The target is UPF0235 protein DGT21_01215, from the Terrabacteria group.

Target sequence: MAAIRLPLRVTPKASRDEIIGWRNERLAVKVTAPPVEGAANEAVIKLLSKTLKLRASDLSIVSGHNSRDKVIAIDGCDMGQLREKLARALES

Starting antibody Fv, numbered sequentially along each chain: VH: QVQLQQSGAELSKPGASVKMSCKASGYSSSDDEIHWIKQRPGQGLEWIGYIDHGEGETEYNQNFKDKATLTADKSSSTAYMELSSLTSEDSAVYYCARTLNRIRYWGQGTTLTVSS VL: DIQLTQSPSSLAVSAGDNVTMSCKSSQSLLSSQININLLAWYQQKPGQSPKLLIYWADNRDSGVPDRFTGSGSGTDFTLTISRVQVEDLAIYYCHQTFSGTTFGGGTKLEIK

The two are predicted to dock like this:
């Protein structure tokens, strides 16, 4: 099964970790971690894993390791399941 | 509860500038993104832009790039919008709105009247 | 720029009627990455701030009555209100976040 590619726009040094919503063809997310290599990336993986109820091992950054515009590969769910998980996350 | 409290009504003259505020309060919220929306009497909603408290990122509707300036004070959880070179076309109610997953939380609006 | 065109600009109906209003986009609002339409519907009652009704074209926000239904995809979207009630008197706006942010011109609903 091919991994899903989820484009993100990441804002570091935010007030809290949060999935904001879909904007400009990217999922906008905020993390409290500083914009240093590794810290923001780790925070993004944790946020997505917790919020979407996915295993961290099923998530990887495949583009934009040093950029606010990142692409995350997601294993372990299909597009319909991902859409439902995002809808539930954005309702809270 | 998230609440957005906007500054009071403004009466200004053509050619002047005005700065209005939007203060976020409440338990749940990030104050990270404040959107500003214009509504002239009897008219629809126009998005002006947003400001992000994190690194102060802004995005503007092209029609408002030369009219509006968005700033924020993170320590007071207050966003500001300054409107310059006022004309009668700027008379409107201005809303701030906060994104928490969606644009769901709106301030009460600030009425600006520009008259000679 | 993405333009949103709402029709009709106004309509008047009796309580209990079903109504349908349209929002048409100059460009597709369907995100191909996750197959989601980035269109929302807002209700603005007289003297009040707008209130979110529908997001992603067909998902009701929490607390919105099920008589409000969003549908459509791509460039053509519809808001349907079944068994319209007096408190539904409002202007209804569509809103897109696919590229930038824009609102439609609104549809005013009046109850006879």
């Amino acid at each position: 099964m091919a991994a899903i590619r989820l484009p993100l726009r990441v804002t570091p040094k935010a007030s809290r970790d949060e999935i904001i919503g879909w904007r400009n063809e990217r999922l906008a997310v905020k993390v409290t971690a500083p914009p240093v290599e590794g810290a923001a990336n780790e925070a993004v993986i944790k946020l997505l894993s917790k919020t979407l109820k996915l295993r961290a091992s099923d998530l990887s950054i495949v583009s934009g390791h040093n950029s606010r515009d990142k692409v995350i590969a997601i294993d372990g769910c299909d597009m319909g399941q991902l859409r439902e998980k995002l809808a539930r996350a954005l309702e809270s | 509860q998230v609440q957005l409290q906007q500054s009071g009504a403004e009466l200004s003259k053509p050619g002047a500038s005005v700065k209005m505020s939007c203060k976020a309060s409440g338990y749940s919220s990030s104050d990270d993104e404040i959107h500003w929306i214009k509504q002239r009497p009897g008219q629809g909603l126009e998005w002006i832009g947003y400001i992000d408290h994190g690194e102060g990122e802004t995005e503007y509707n092209q029609n408002f790039k030369d009219k509006a300036t968005l700033t924020a004070d993170k320590s007071s959880s207050t966003a500001y919008m300054e409107l310059s070179s006022l004309t009668s076309e700027d008379s409107a109610v201005y809303y701030c709105a906060r994104t928490l997953n969606r644009i769901r939380y709106w301030g009460q609006g600030t009425t600006l009247t520009v008259s000679s | 720029d993405i333009q949103l065109t709402q029709s009709p600009s106004s309509l008047a109906v009796s309580a209990g009627d079903n109504v349908t209003m349209s929002c048409k986009s100059s460009q597709s609002l369907l995100s191909s990455q996750i197959n989601i339409n980035l269109l929302a519907w807002y209700q603005q009652k007289p003297g009040q701030s707008p209130k979110l009704l529908i997001y992603w074209a067909d998902n009701r926000d929490s607390g919105v009555p099920d008589r409000f239904t969003g549908s459509g995809s791509g460039t053509d979207f519809t808001l349907t209100i079944s068994r319209v009630q007096v408190e539904d008197l409002a202007i209804y706006y569509c809103h897109q976040t696919f590229s930038g942010t824009t609102f439609g011109g609104g549809t005013k609903l009046e109850i006879k």

All structures and binding effects here are model predictions, and experiments might show something different.

The first mutant, VH Glu55 to Asp with VH Asn101 to Thr, is predicted to impair binding. In the starting design, VH Glu55 forms a salt bridge with target Arg68 and VH Asn101 rests against target Leu90. The mutant cannot be placed reliably, so its contacts are unknown, and the start remains the incumbent.

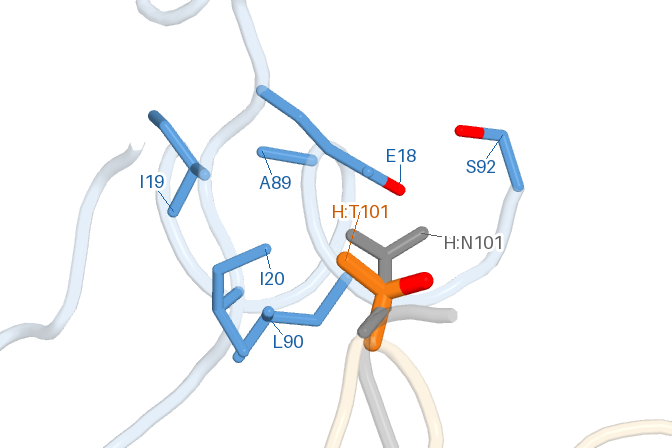
VH Asn101 to Thr near target Ile20 and Leu90, with the old side chain gray, the new one orange and target residues blue. These views use one predicted model apiece and draw its polar contacts as dashes; some don't hold up in repeat predictions, and the text doesn't count them.

Combining VH Leu100 to Lys, VH Arg104 to Lys and VL Ile34 to Tyr is predicted to impair binding severely, and the mutant is dropped. The two VH residues had little target contact, whereas VL Ile34 lay against target Trp22 and Met79. Tyrosine may crowd that hydrophobic patch, but there is no dependable structure to check.

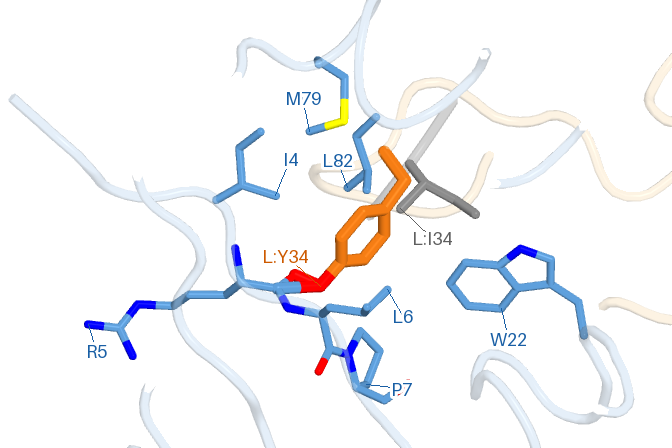
VL Ile34 to Tyr, with target Leu6, Pro7, Trp22 and Met79.

VH Glu33 to Lys with VL Ser99 to Asn is also predicted to impair binding greatly. VL Ser99 only grazed target Asn24, but VH Glu33 paired with target Arg23, so the charge reversal plausibly turns attraction into repulsion. The new arrangement is uncertain, and the incumbent stays.

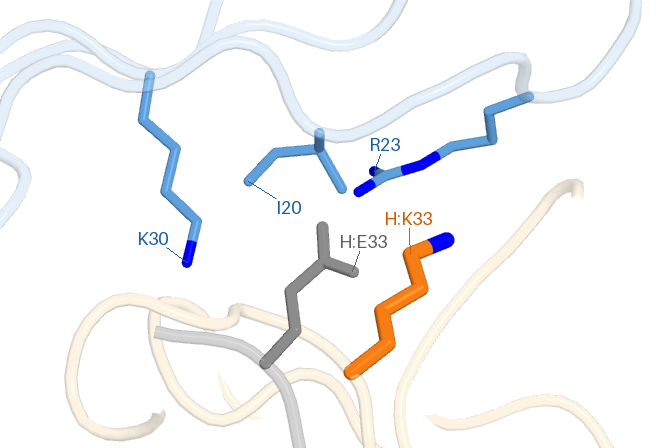
VH Glu33 to Lys beside target Ile20, Arg23 and Lys30.

Mutating VL Ile36 to Val and VL Leu38 to Lys is predicted to impair binding sharply. The original CDR-L1 residues leaned on target Arg83 and Trp22, respectively. Trimming one and charging the other probably erodes nonpolar contact, though no credible complex emerges. Neither is kept.

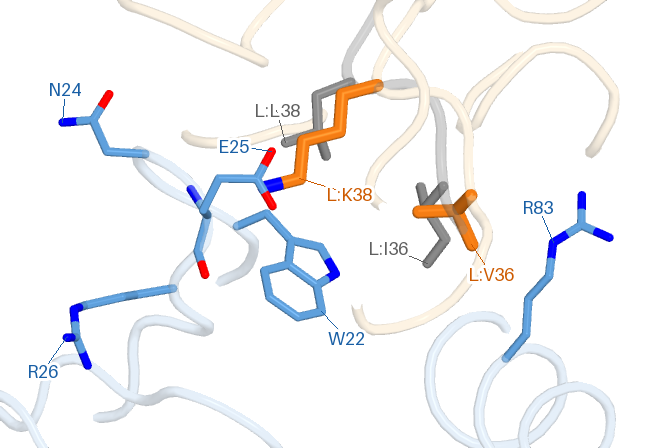
VL Leu38 to Lys and Ile36 to Val, with target Trp22, Glu25 and Arg83.

VH Asp31 to Asn with VL Thr97 to Leu is predicted to improve binding and becomes the incumbent. VH Asn31 keeps the hydrogen bond to target Ser15 and adds others to Glu18, Lys30 and the Arg16 backbone. A neutral amide likely suits the acidic Glu18 better than a carboxylate does. VL Leu97 retains a backbone bond to target Asn24 but loses threonine's bond to the Trp22 backbone. Neither mutation's share is isolated.

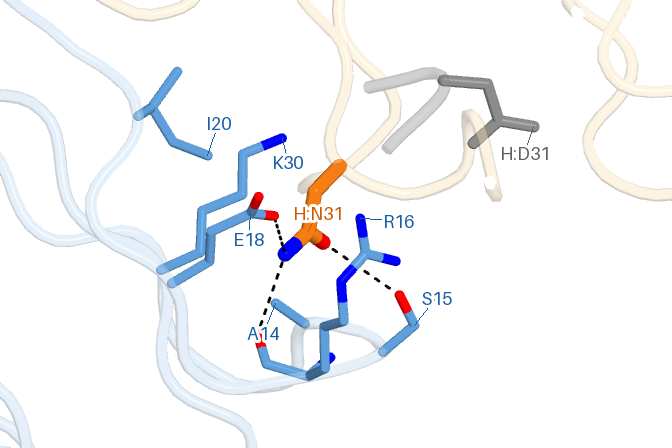
VH Asp31 to Asn near target Ser15, Arg16, Glu18 and Lys30, with the old binder laid onto the new pose.

Together, VH Glu59 to Asn, VL Ser31 to Arg and VL Ile34 to Phe are predicted to impair binding heavily and are discarded. Of the replaced residues, only VL Ile34 had substantial contact, with target Trp22. An aromatic ring may again be too bulky there, but the mutant yields no trustworthy geometry.

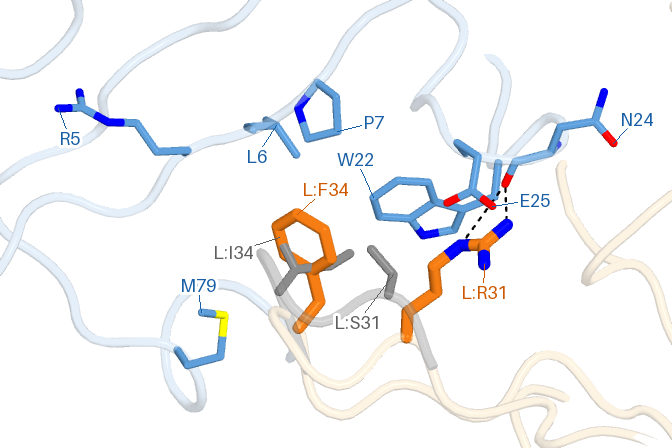
VL Ile34 to Phe and Ser31 to Arg, with target Pro7, Trp22, Glu25 and Met79.

In CDR-H3, VH Thr99 to Gly with VH Asn101 to Asp is predicted to improve binding, and both carry forward. Glycine gives up only a faint contact with target Ile20. Aspartate stays against target Gly21 and trades Leu90 for Trp22, hydrogen bonding to its backbone. Salt bridges also appear from VH Asp32 and Glu33 to target Lys30 and from VH Glu59 to target Arg23, although some CDR-H1 hydrogen bonds go. Glycine's flexibility may help the loop resettle.

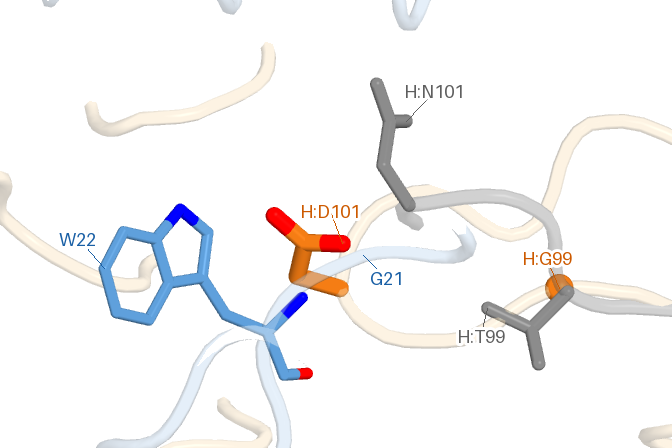
VH Asn101 to Asp and Thr99 to Gly by target Gly21 and Trp22, with the old binder laid onto the new pose.

The mutant carrying VH Glu55 to Asp, VL Ile36 to Lys and VL Asp58 to Arg is predicted to impair binding severely and is set aside. VH Asp55 scarcely reaches target Thr11 and Arg68, both of which glutamate engaged. VL Lys36 abandons target Trp22 and Arg83, and VL Arg58 forfeits the salt bridge to Arg83, which may repel both new positive charges. VH Asp101 also loses its hold on target Gly21 and Trp22.

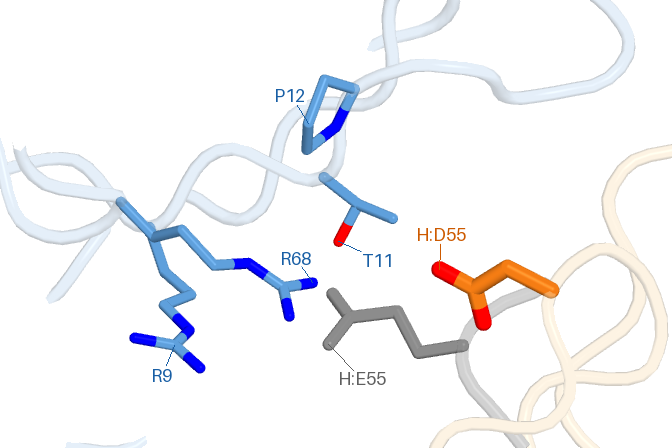
VH Glu55 to Asp, with target Arg9, Thr11, Pro12 and Arg68.

Pairing VH Glu55 to Asp with VL Ser99 to Lys leaves predicted binding about the same, so the incumbent stands. The shorter acid loses target Thr11 but keeps the Arg68 salt bridge, while lysine, like serine, only brushes target Asn24. This tolerance suggests that the earlier losses involving VH Asp55 owed more to the accompanying mutations.

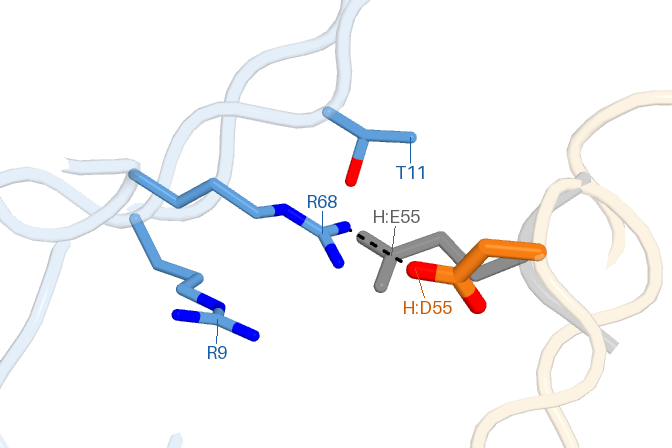
VH Glu55 to Asp beside target Arg9, Thr11 and Arg68.

VL Gln33 to Glu with VL Leu97 to Ser is predicted to improve binding, giving a new incumbent. Glutamate sits against target Pro7 just as glutamine did. Leucine skimmed target Trp22, Arg23 and Asn24, and serine skims only Asn24. These contacts do not explain the gain.

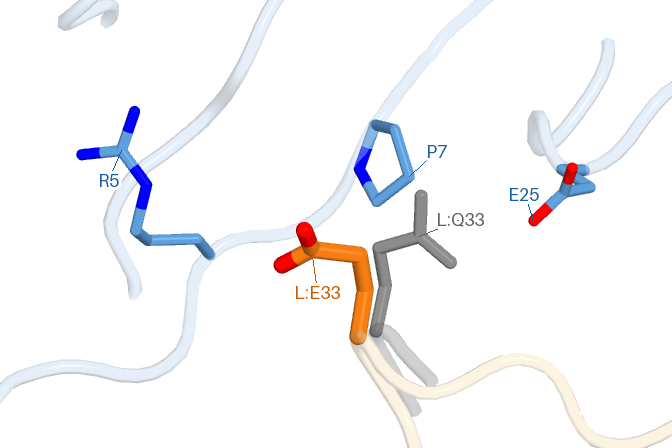
VL Gln33 to Glu, with target Arg5, Pro7 and Glu25.

Next, VL Ser31 to Gln and VL Phe98 to Leu are predicted to improve binding, and both are kept. Serine had no lasting contact, whereas the longer glutamine reaches target Trp22 and Glu25 and hydrogen bonds to the Glu25 backbone. VL Leu98 preserves phenylalanine's contact with target Glu25 and adds a bond between their backbones. The pair appears to secure this target loop more firmly.

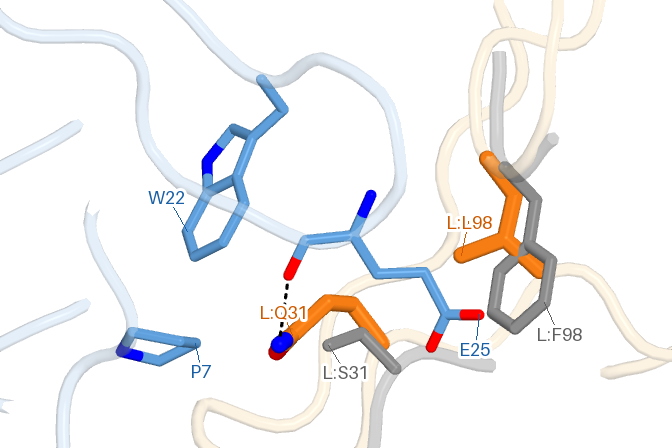
VL Phe98 to Leu and Ser31 to Gln near target Pro7, Trp22 and Glu25.

Predicted binding hardly shifts with VH Arg98 to Ile and VL Gln31 to Val, and neither is adopted. Isoleucine sheds a marginal contact with target Glu18. Valine loses target Glu25 but still meets Trp22, hinting that covering the tryptophan matters more here than the hydrogen bond.

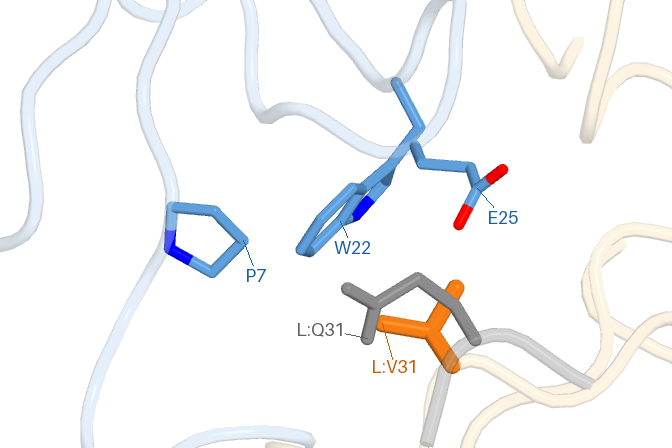
VL Gln31 to Val, with target Pro7, Trp22 and Glu25.

VH Arg102 to Asp with VL Tyr55 to Ala is predicted to impair binding, so the incumbent holds. Arginine lay along target Leu90 and hydrogen bonded to the Ile20 and Leu90 backbones, while the framework tyrosine just reached target Ala87. Neither replacement keeps a stable contact. Aspartate is short and cannot donate to backbone carbonyls, a likely but unisolated cause.

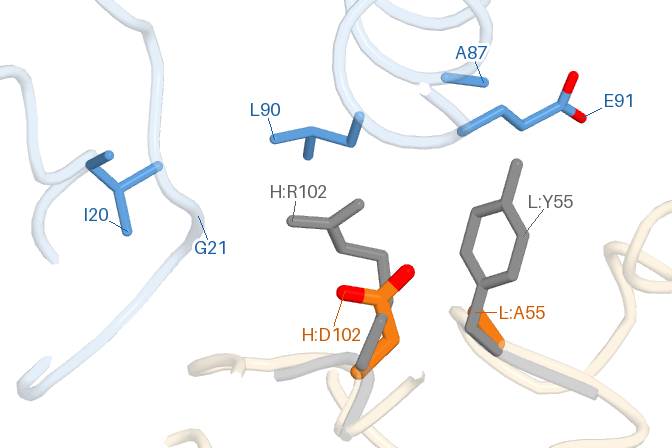
VH Arg102 to Asp and VL Tyr55 to Ala, with target Ile20, Ala87 and Leu90.

With VH Arg98 to Tyr, VL Ser99 to Tyr and VL Gly100 to Glu, binding is predicted to stay essentially unchanged. VH Tyr98 makes no persistent contact. VL Tyr99 gains a hydrogen bond to target Glu25, while VL Glu100 loses glycine's backbone bond to target Asn24. The effects may cancel, and none of these mutations is retained.

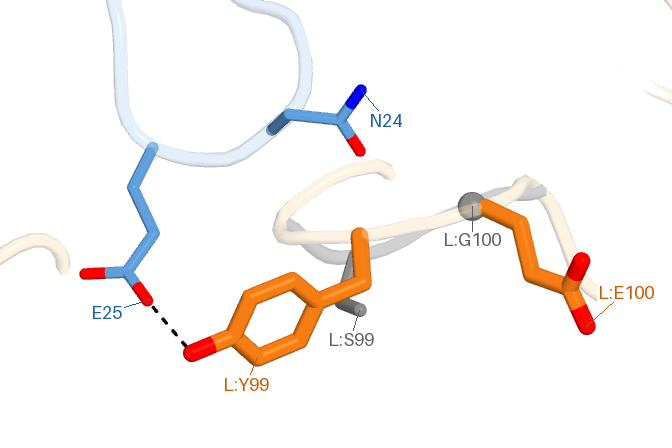
VL Ser99 to Tyr and Gly100 to Glu beside target Asn24 and Glu25.

VH Ser28 to Asn, VH Glu33 to Tyr and VL Asn35 to Gln are jointly predicted to improve binding and enter the incumbent. The VH Asn28 backbone bonds to target Arg16. VH Tyr33 gives up a salt bridge to target Lys30 but spreads across Ile20, Arg23 and Lys30, whose aliphatic portions may suit a broad ring. VL Gln35 exchanges contact with target Met79 for a light touch on Arg83.

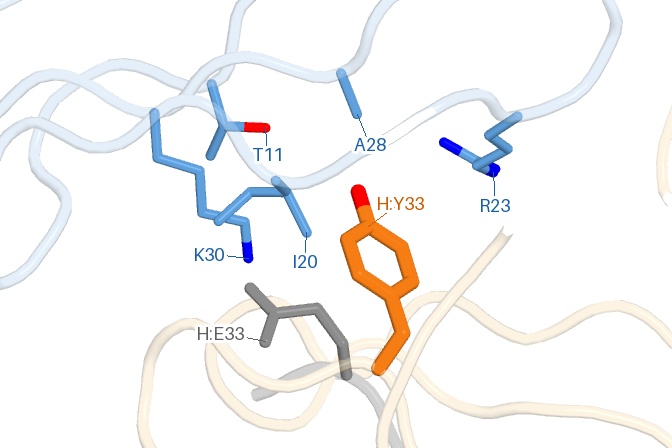
VH Glu33 to Tyr, with target Ile20, Arg23, Ala28 and Lys30.

VH Arg104 to Lys with VL Leu98 to Phe has little predicted effect on binding and is not carried forward. Lysine loses arginine's hydrogen bond to the target Leu90 backbone. Phenylalanine lies against target Glu25 as leucine did and regains a backbone bond to it, so either residue seems acceptable there.

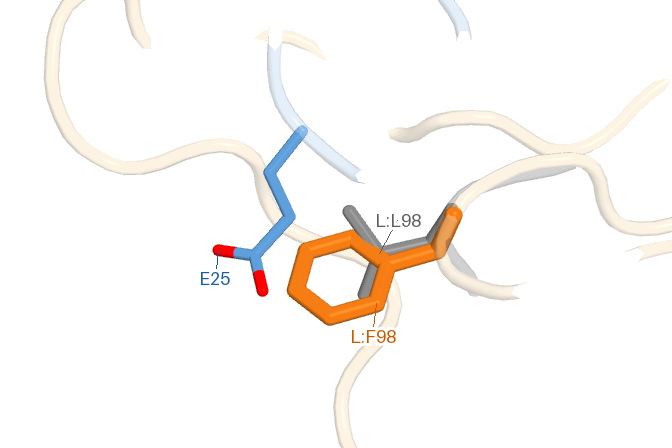
VL Leu98 to Phe beside target Glu25.

The best design overall is this incumbent, which is predicted to improve binding greatly over the start. It carries VH Asn28, Asn31, Tyr33, Gly99 and Asp101, and VL Gln31, Glu33, Gln35, Ser97 and Leu98.

Final sequence: VH: QVQLQQSGAELSKPGASVKMSCKASGYNSSNDYIHWIKQRPGQGLEWIGYIDHGEGETEYNQNFKDKATLTADKSSSTAYMELSSLTSEDSAVYYCARGLDRIRYWGQGTTLTVSS VL: DIQLTQSPSSLAVSAGDNVTMSCKSSQSLLQSEIQINLLAWYQQKPGQSPKLLIYWADNRDSGVPDRFTGSGSGTDFTLTISRVQVEDLAIYYCHQSLSGTTFGGGTKLEIK

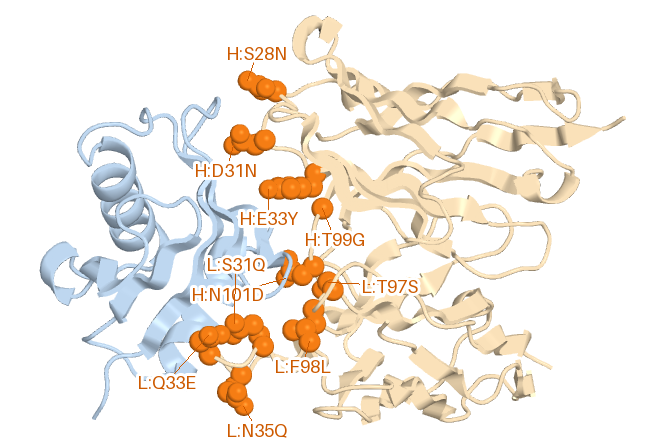
The whole final complex, with the target pale blue, the binder pale orange and side chains that differ from the start as orange spheres.

The predictions favor nonpolar cover over target Trp22 and the helix from Met79 to Leu90, supplied by aliphatic VL Ile34, Ile36 and Leu38 and aromatic VL Trp56, with glutamine or valine at VL position 31. In CDR-H3, they favor VH Leu100 along target Ile20 to Arg23, and VH Gly99 together with Asp101, an acceptor for the target Trp22 backbone. A long donor, VH Arg102, reaches the target Ile20 and Leu90 backbones.

On the polar side, the favored combinations put a neutral amide at VH position 31 beside target Glu18 and an aromatic ring at VH position 33. Acids at VH positions 52, 55 and 57 meet target Lys30, Arg68 and Arg23, respectively. VH position 98 and VL positions 98 and 99 appear tolerant.

The predictions disfavor mutants with positive charge at VH position 33 or VL positions 36, 38 and 58, an aromatic ring at VL position 34, or an acid at VH position 102. Each of these came with other mutations, so the individual warnings remain inferences.